# Reshaping an antibody interface against MobC

The starting design is an antibody Fv modelled against a helical surface of MobC, a bacterial plasmid mobilization relaxosome protein. None of these antibodies has been made or assayed; all structures and binding outcomes are computed.

MobC sequence: MSNVKPANERQVKRINFRLDQTEYTKLKLSAETYGLTVSNYAKKLALNSKLQQPYFDHTATKELLLELSRQGTNLNQVARQLNQQPEMPQTAQLLAALQATREEYRKLWQQLQK

Starting Fv: VH: QVQLQESGPGLVKPSETLSLTCTVSGFLISFYDWHWVRQAPGKGLEWLGVIYHSGKTEYNTPFTSRLTISVDTSKNQFSLKLSSVTAADTAVYYCARENFPFFDHWGQGTLVTVSS VL: EIVLTQSPDFQSVTPKEKVTITCRASQSVVLIVHWYQQKPDQSPKLLIKHDNTLESGIPSRFSGSGSGTDFTLTINSLEAEDAATYYCQQFSVTKWTFGQGTKLEIK

Predicted complex (target, then binder):
């Protein structure tokens, strides 16, 4: 029997992915900066990453927060029109729906900033 | 047009409770969220807290033990009580309406002096 | 807790000049900043909302921008009536925070 490690300690699985020349050069230079081979650098990043699963990057988060703010302003414009027409049917129901919507926007805002 | 007006005593003794009322006209108070902000003489703006349309409140951390904000929908008013005041609480107090998430209307402000 | 730090605290300015006020957040959280103008003995007044949107009735010489945690208010051709204190403001989580203010005076 050859000298082998137990099955759960052997490095027998491979992951392969293809890179164009620009991608490979960037990865190689990064690995060299840390004194690692390309394979070990990539493995170390993949296994040691403490990725919080990002909901969105900062640019997308900013765009979403801006849109929530704009929609909140639109809700207030609608509420102002409803207040100028208190005799209109369903005014109270519409105002309550606008309030509930704004409360949901505040909750989403808080989640997007986590 | 929405208008906000602060009212209350301009002089409060140390250790007593500062009490102010903001009267809102031109809009029903139950729809928006309402804030108190203060400004000590020669200093910047300091956010104190909010009462949401739901009746829930949030207070700035230094004030959580001393501040109470409440609403009286029948009078279209909301109020501030700040207990155990000291000279450091001398300021102009503003009420403000939040148009999620910024403040689009402000009262004229009322100076409250804390002095013996 | 997020602290907004404005620069400068005070500036003496000449009419017709361009003035830039900065607001920097203490943490790298995505923020939206609003700007208020407070003239002497008056209440604050909303000037710019959503980083760069002028409130109705505000002159076009005012503009705003934001990038990361840095935000600016610009007055492109200052007028004497612009002598005031300017505050940035943000909302995050359950707190509203103001910058310490920037006072502009006319020479």
């Amino acid at each position: 029997m050859s000298n082998v490690k137990p099955a759960n300690e052997r490095q027998v699985k491979r992951i392969n992915f293809r890179l164009d020349q620009t991608e490979y050069t960037k990865l190689k230079l990064s690995a060299e900066t840390y004194g690692l081979t390309v394979s070990n650098y990539a493995k170390k990043l993949a296994l040691n990453s403490k990725l919080q699963q990002p909901y969105f990057d900062h640019t997308a988060t900013k765009e979403l927060l801006l849109e929530l703010s704009r929609q909140g302003t639109n809700l207030n414009q609608v509420a102002r029109q409803l207040n100028q027409q208190p005799e209109m049917p369903q005014t109270a129901q519409l105002l309550a729906a606008l309030q509930a919507t704004r409360e949901e926007y505040r909750k989403l805002w808080q989640q997007l900033q986590k | 047009q929405v208008q906000l007006q602060e009212s209350g005593p301009g002089l409060v003794k140390p250790s007593e409770t500062l009490s102010l009322t903001c009267t809102v006209s031109g809009f029903l108070i139950s729809f928006y969220d309402w804030h108190w902000v203060r400004q000590a003489p020669g200093k910047g703006l300091e956010w104190l807290g909010v009462i949401y349309h739901s009746g829930k409140t949030e207070y700035n951390t230094p004030f959580t033990s001393r501040l109470t904000i409440s609403v009286d929908t029948s009078k279209n008013q909301f109020s501030l009580k700040l207990s155990s005041v000291t000279a450091a609480d001398t300021a102009v107090y503003y009420c403000a309406r939040e148009n999620f998430p910024f403040f689009d209307h402000w009262g004229q402000g009322t100076l409250v002096t804390v002095s013996s | 807790e997020i602290v907004l730090t404005q620069s400068p605290d005070f500036q003496s300015v000449t009419p017709k000049e361009k003035v830039t006020i900065t607001c920097r957040a203490s943490q790298s959280v995505v923020l939206i900043v609003h700007w208020y103008q407070q003239k002497p003995d008056q209440s604050p007044k909303l000037l710019i909302k959503h980083d760069n949107t002028l409130e109705s009735g505000i002159p076009s010489r005012f503009s705003g921008s934001g990038s990361g945690t840095d935000f600016t208010l610009t007055i492109n051709s200052l007028e004497a009536e612009d002598a005031a204190t300017y505050y940035c403001q943000q909302f995050s989580v359950t707190k509203w925070t103001f910058g310490q203010g920037t006072k502009l005076e006319i020479k």

Antibody residues are marked HC (heavy chain) or LC (light chain), and unmarked residues belong to MobC. Numbering is sequential along each chain.

HC Asp33 forms salt bridges with Arg102 and Arg106, and HC Tyr52 lies against Arg106. HC Asn99 hydrogen-bonds to Asn76, while HC Phe100, HC Pro101, LC Ile32 and LC Phe91 gather around Trp109. Nearby, LC Val30 rests against His58, Thr61 and Lys62, and LC Asp51 pairs with that lysine. Each mutant is built on and compared with the working design, the best so far, which is initially this Fv.

## HC Asp33Tyr and HC His53Phe

Carrying HC Asp33Tyr and HC His53Phe, the antibody is about unchanged in predicted binding. The tyrosine trades salt bridges with Arg102 and Arg106 for packing against them and a hydrogen bond to Glu103, while the phenylalanine still touches Gln99. HC Glu98 picks up a salt bridge to Arg102, which may compensate. Neither replacement is kept.

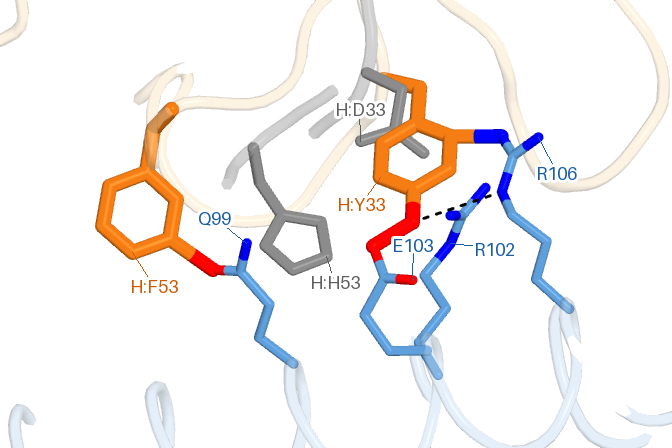
HC Asp33Tyr and HC His53Phe, with old side chains gray, new ones orange, and MobC Gln99, Arg102, Glu103 and Arg106 blue. Only one of the repeated predictions is pictured each time, with dashes for its possible hydrogen bonds; a bond that most other predictions lack is treated as absent in the text.

## HC His53Phe

HC His53Phe alone has no clear effect on computed binding to MobC. The nonpolar ring reaches Arg102 and Glu103 as well as Gln99, but LC Val93 loses its backbone hydrogen bond to Gln110. Broader contact need not mean a better interface, and the histidine stays.

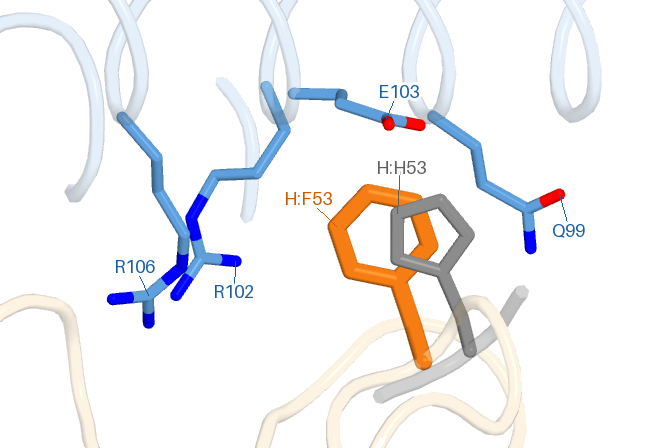
HC His53Phe beside MobC Gln99, Arg102, Glu103 and Arg106.

## HC Tyr32Trp

As a variant of the working design, HC Tyr32Trp is predicted to bind about equally well. The indole lies against Asn76 just as the tyrosine does, so its extra surface apparently finds little use. It is not adopted.

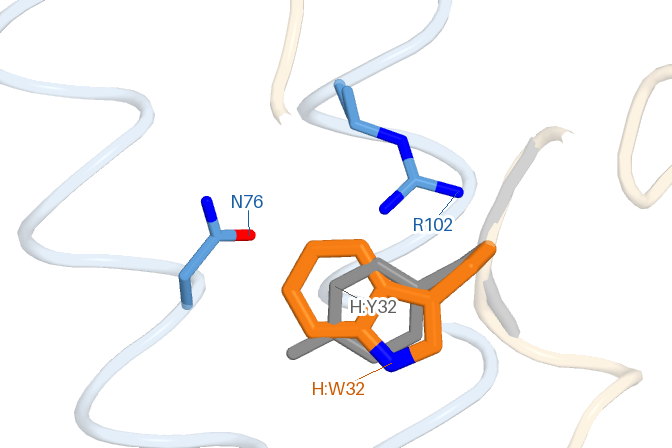
HC Tyr32Trp near MobC Asn76 and Arg102.

## LC Leu31Ser

The predicted verdict on LC Leu31Ser is worsened binding. The leucine hydrogen-bonds to Lys62 through its backbone, whereas the mutant cannot be placed reliably on MobC. Serine has the same backbone, so that contact does not explain the loss. Leucine is retained.

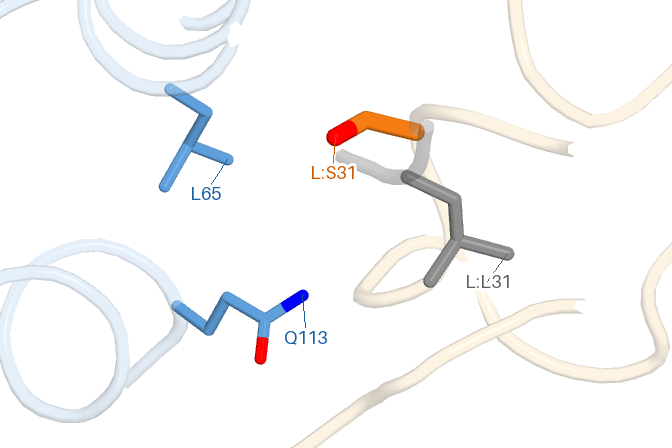
LC Leu31Ser with MobC Leu65 and Gln113.

## LC Ser28Asn

With LC Ser28Asn, the antibody's modelled binding is essentially unchanged. Serine and asparagine both only graze His58, suggesting that this exchange of polar groups is too peripheral to matter. The working design stands.

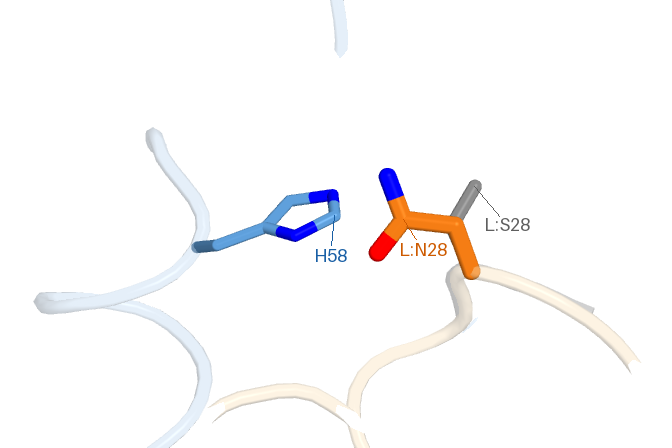
LC Ser28Asn next to MobC His58.

## HC Phe31Gly

HC Phe31Gly is roughly neutral for predicted binding to MobC. Removing the ring gives up packing against Ala79, Leu98, Gln99 and Arg102, but the backbone hydrogen bond to Arg102 survives. HC Leu28 gains a backbone bond to Asn83 as HC Ser30 loses its own to Gln99, so the loop may compensate by resettling. The replacement is not taken up.

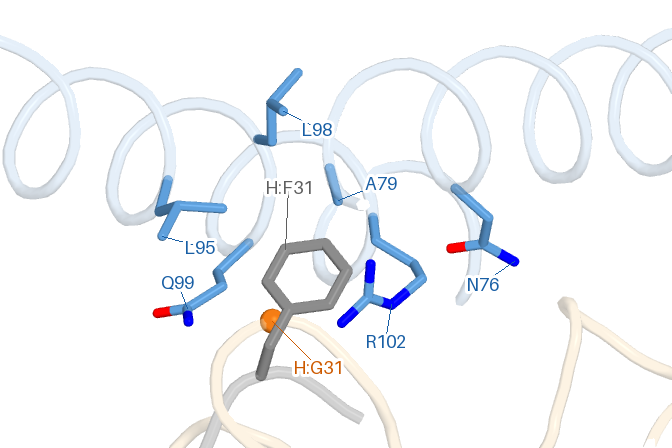
HC Phe31Gly among MobC Ala79, Leu98, Gln99 and Arg102.

## HC Phe27Asn

The HC Phe27Asn mutant is expected to bind about as well as the working design. Phenylalanine covers Ala79, Arg80 and Asn83, while asparagine finds no lasting partner. That aromatic packing therefore seems dispensable, but removing it brings no gain, and the mutant is set aside.

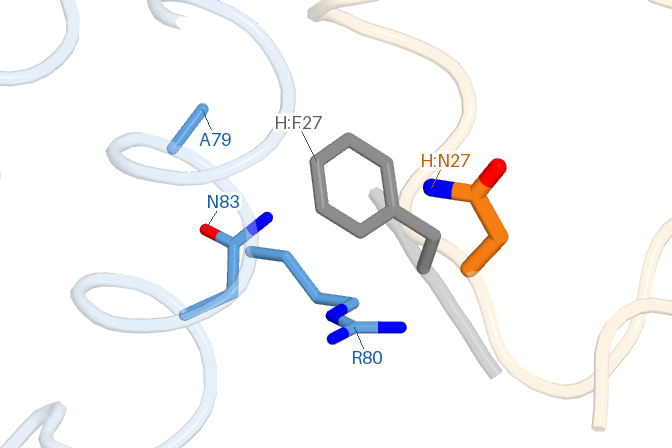
HC Phe27Asn facing MobC Ala79, Arg80 and Asn83.

## HC Ser30Arg

For HC Ser30Arg, predicted binding holds steady. A backbone hydrogen bond to Gln99 gives way to packing against Leu95, while the neighbouring HC Phe31 loses its packing with Ala79, Leu98 and Arg102. HC Tyr32 gains a bond to the Asn76 backbone. These changes plausibly cancel, and serine stays.

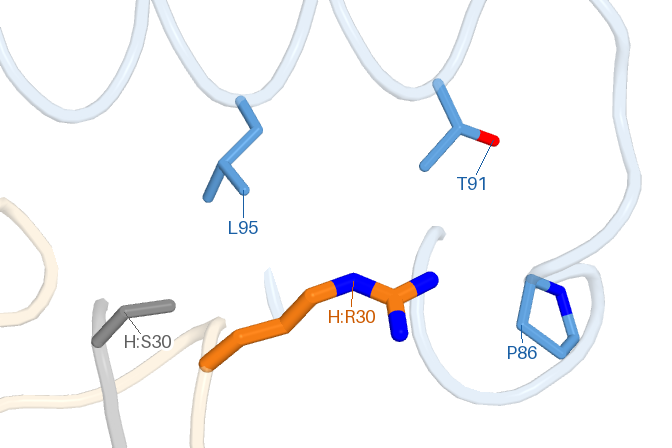
HC Ser30Arg near MobC Pro86, Thr91 and Leu95.

## LC Val93Gly

Carrying LC Val93Gly, the antibody is improved in predicted binding. Valine makes backbone hydrogen bonds to Gln110 and Gln113, whereas glycine only brushes these residues, Arg106 and Trp109. The new contacts lie elsewhere: HC Phe100 reaches Gly72, HC Pro101 meets Ser69, and HC His53 bonds to the Gln99 backbone, although HC Phe27 and HC Phe31 shed some packing. Replacing a branched residue with flexible glycine may let the whole Fv seat differently. This mutant becomes the working design.

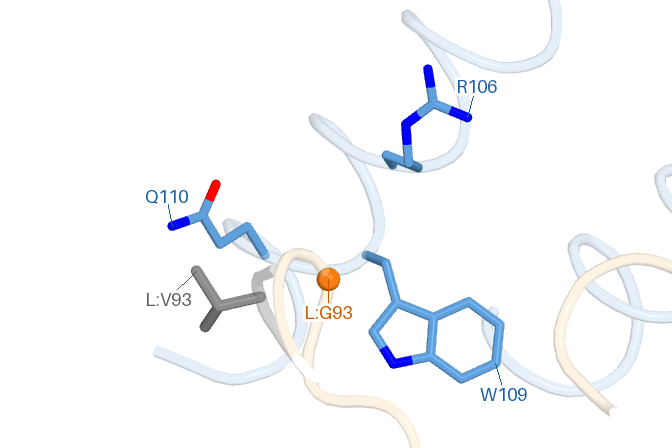
LC Val93Gly by MobC Arg106, Trp109 and Gln110, with the earlier antibody superimposed on the mutant's pose.

## LC Val30Ile

LC Val30Ile is unfavorable for computed binding to MobC. In the working design, valine fits against His58, Thr61, Lys62 and Leu65, with a backbone hydrogen bond to Gln113. Isoleucine loses both Leu65 and Gln113. A single extra carbon may be too much for this site, so valine remains.

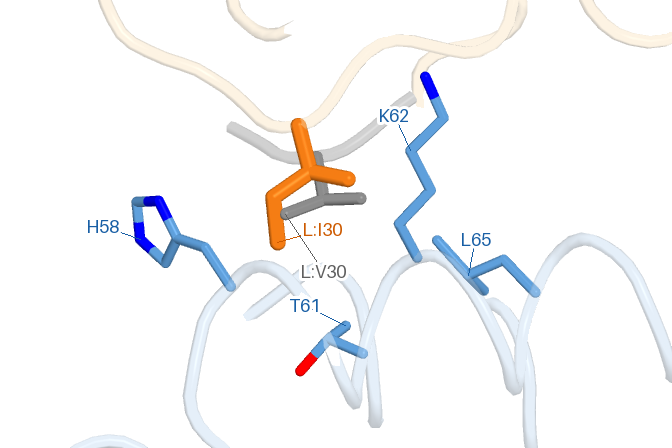
LC Val30Ile against MobC His58, Thr61, Lys62 and Leu65.

## HC Tyr52Glu

As a variant of the working design, HC Tyr52Glu is a weaker predicted binder and is dropped. Tyrosine lies against Arg106, and with glutamate no dependable binding arrangement emerges. Although an acid could in principle pair with arginine, HC Asp33 already does so in the starting design, and a flat ring may serve better here.

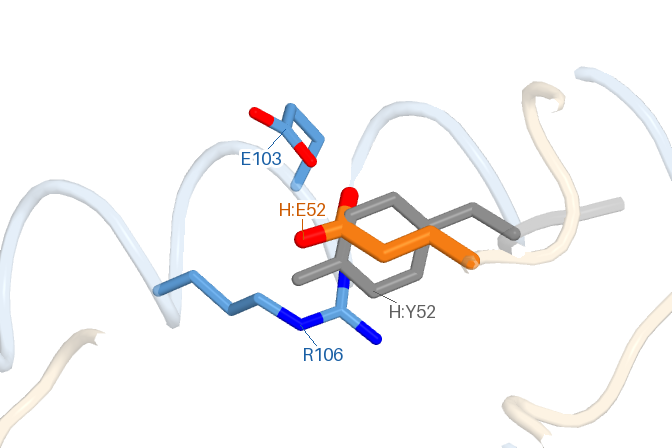
HC Tyr52Glu beside MobC Glu103 and Arg106.

## HC Gly26Thr and LC Val30Asn

The computed verdict on HC Gly26Thr with LC Val30Asn is poorer binding. The glycine scarcely reaches Asn83, while the valine is well embedded around Lys62; the mutant's placement is uncertain. A polar amide may suit the valine's site poorly, but losing glycine could also strain the HC loop. The effects cannot be separated, and neither replacement is kept.

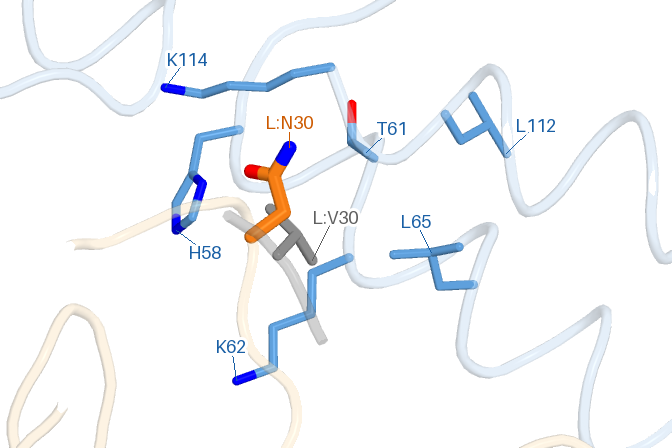
LC Val30Asn among MobC His58, Thr61, Lys62 and Leu65.

## HC Asn99His and HC Phe100Ser

With HC Asn99His and HC Phe100Ser, the antibody is severely impaired in predicted binding. In the working design, the asparagine hydrogen-bonds to Asn76, and the phenylalanine spans Ser69, Gly72, Tyr105 and Trp109. The mutant yields no convincing complex. Serine probably cannot fill the ring's space, and histidine may not reproduce the amide's geometry, but either or both could be responsible. The pair is discarded.

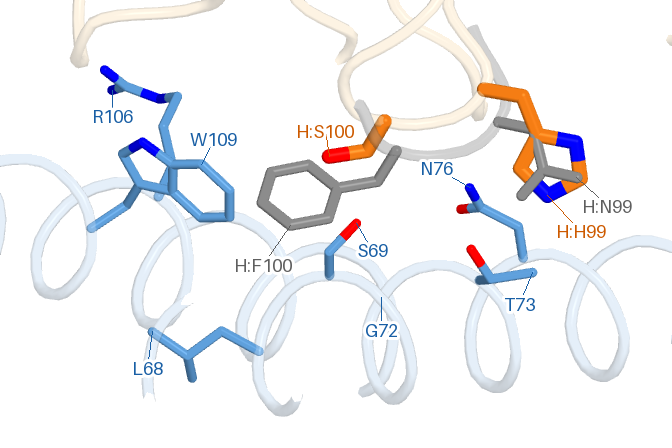
HC Asn99His and HC Phe100Ser near MobC Ser69, Gly72, Asn76 and Trp109.

## HC Pro101Asn and LC Phe91Leu

Together, HC Pro101Asn and LC Phe91Leu have little effect on modelled binding. The HC position exchanges packing against Ser69 for a hydrogen bond to Arg106. The LC position gives up its contacts with Arg106 and Trp109 and makes a backbone bond to Gln113. New polar contacts may offset lost packing, and the working design stands.

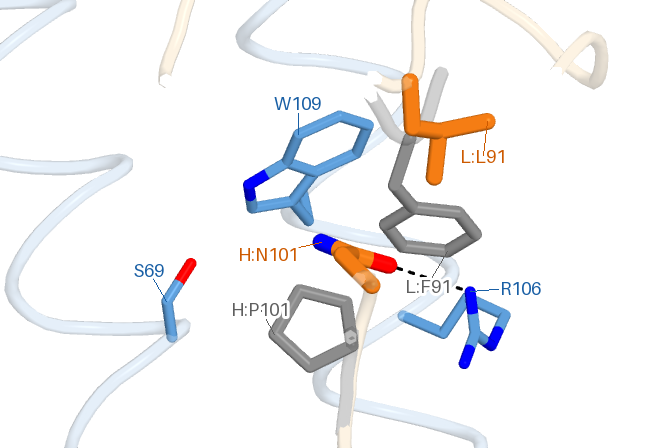
HC Pro101Asn and LC Phe91Leu with MobC Ser69, Arg106 and Trp109.

## HC Glu98Ser

The HC Glu98Ser mutant is predicted to be about as effective a binder as the working design. Glutamate only skims Asn76, and serine has no persistent contact, so there is probably little to lose directly. Nearby, HC Phe100 loses Gly72 and Tyr105 without evident cost. Glutamate is retained.

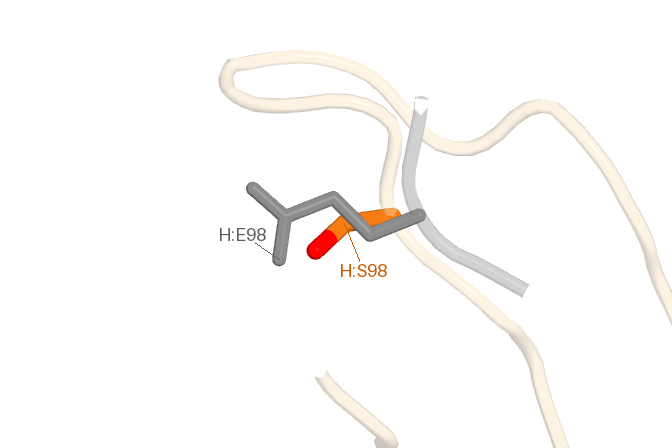
HC Glu98Ser, with no MobC residue close enough to draw.

## LC Val30Phe

For LC Val30Phe, predicted binding worsens. Valine's fit against His58, Thr61, Lys62 and Leu65 gives way to a poorly defined complex. Taken with the isoleucine result, this suggests that nonpolar character is not enough and the side chain must also be compact. Valine stays.

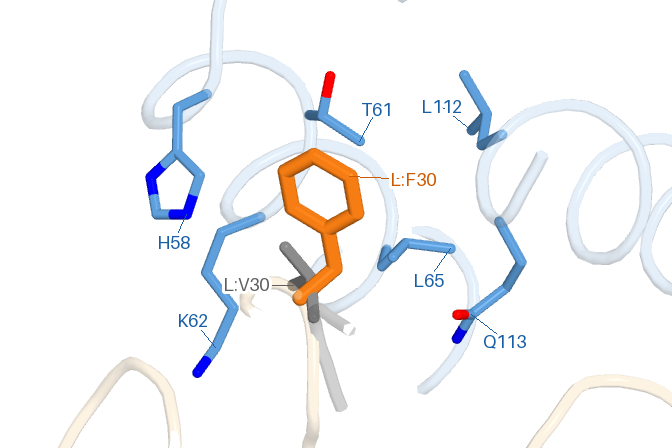
LC Val30Phe beside MobC His58, Thr61, Lys62, Leu65 and Gln113.

## HC His53Phe and LC Phe91Tyr

Carrying HC His53Phe and LC Phe91Tyr, the antibody improves in computed binding. The new phenylalanine still lies against Gln99 but lacks histidine's hydrogen bonds to Gln99 and Arg102. The tyrosine preserves packing and a backbone bond with Trp109 while losing packing against Arg106, and LC His50 gains contact with Arg70.

These contacts do not readily explain the gain. HC His53Phe is neutral in the starting design, but neither replacement is tried alone in this background, so the credit belongs to the pair. Both enter the working design.

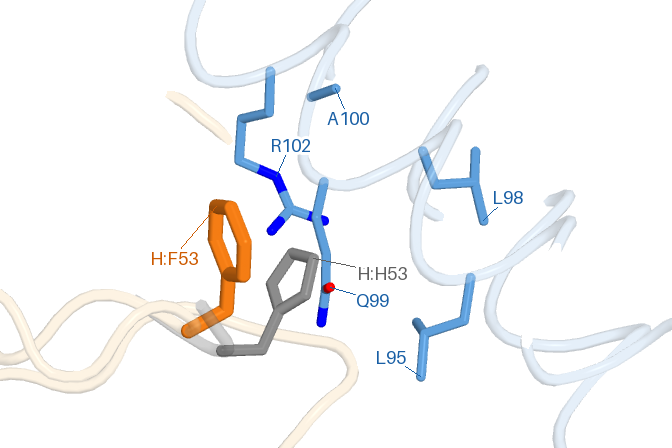
HC His53Phe near MobC Leu95, Leu98, Gln99 and Arg102.

## HC Phe31Gly in the updated design

HC Phe31Gly is now favorable for predicted binding to MobC. Packing against Ala79 and Leu95 disappears, while the backbone bond to Arg102 again persists. HC Tyr32 takes over contact with Ala79 and hydrogen-bonds to the Asn76 backbone, and HC Ser30 switches its backbone bond from Gln99 to Asn83. Removing the ring may let its neighbours settle closer. Since the same replacement is neutral in the starting design, its benefit appears to depend on the intervening changes. It is kept.

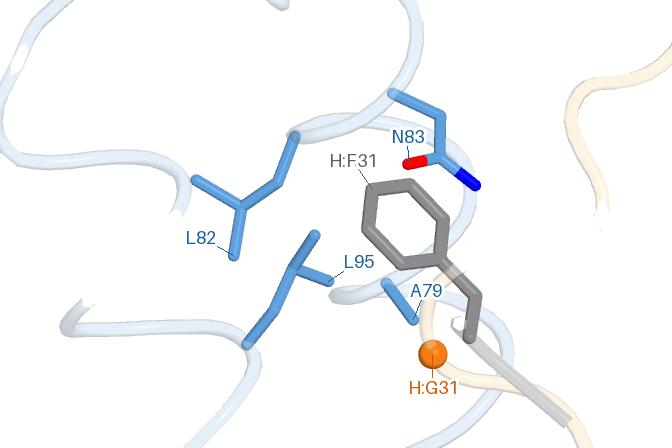
HC Phe31Gly by MobC Ala79, Leu82, Asn83 and Leu95.

## The resulting design

The best design combines HC Phe31Gly, HC His53Phe, LC Phe91Tyr and LC Val93Gly. It is predicted to bind far better than the start, although confidence in its modelled interface is only moderate.

Final Fv: VH: QVQLQESGPGLVKPSETLSLTCTVSGFLISGYDWHWVRQAPGKGLEWLGVIYFSGKTEYNTPFTSRLTISVDTSKNQFSLKLSSVTAADTAVYYCARENFPFFDHWGQGTLVTVSS VL: EIVLTQSPDFQSVTPKEKVTITCRASQSVVLIVHWYQQKPDQSPKLLIKHDNTLESGIPSRFSGSGSGTDFTLTINSLEAEDAATYYCQQYSGTKWTFGQGTKLEIK

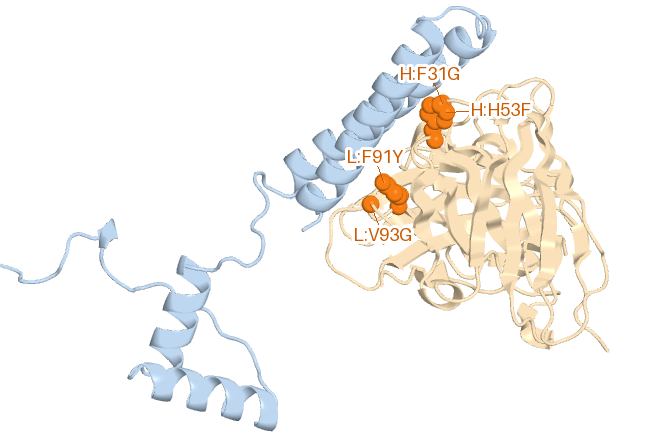
The whole final complex, with MobC pale blue, the antibody pale orange, and side chains that differ from the start as orange spheres.

## What MobC wants from a binder

The predictions favor a nonpolar core around Trp109, built from HC Phe100, HC Pro101, LC Ile32 and LC Tyr91, with the amide of HC Asn99 bonding to Thr73 and Asn76 alongside. Acids meet the surrounding positive charges: HC Asp33 pairs with Arg102 and Arg106, HC Glu98 with Arg106, and LC Asp51 with Lys62, though each HC acid appears replaceable in earlier backgrounds.

They also favor a ring at HC 52, compact valine at LC 30 and leucine over serine at LC 31. Glycine suits LC 93, and phenylalanine at HC 53 works in combination with tyrosine at LC 91. With those in place, glycine suits HC 31 too.

The changes to avoid, by these predictions, are extra bulk at LC 30, glutamate at HC 52 and, above all, the joint loss of the HC Asn99 amide and the HC Phe100 ring.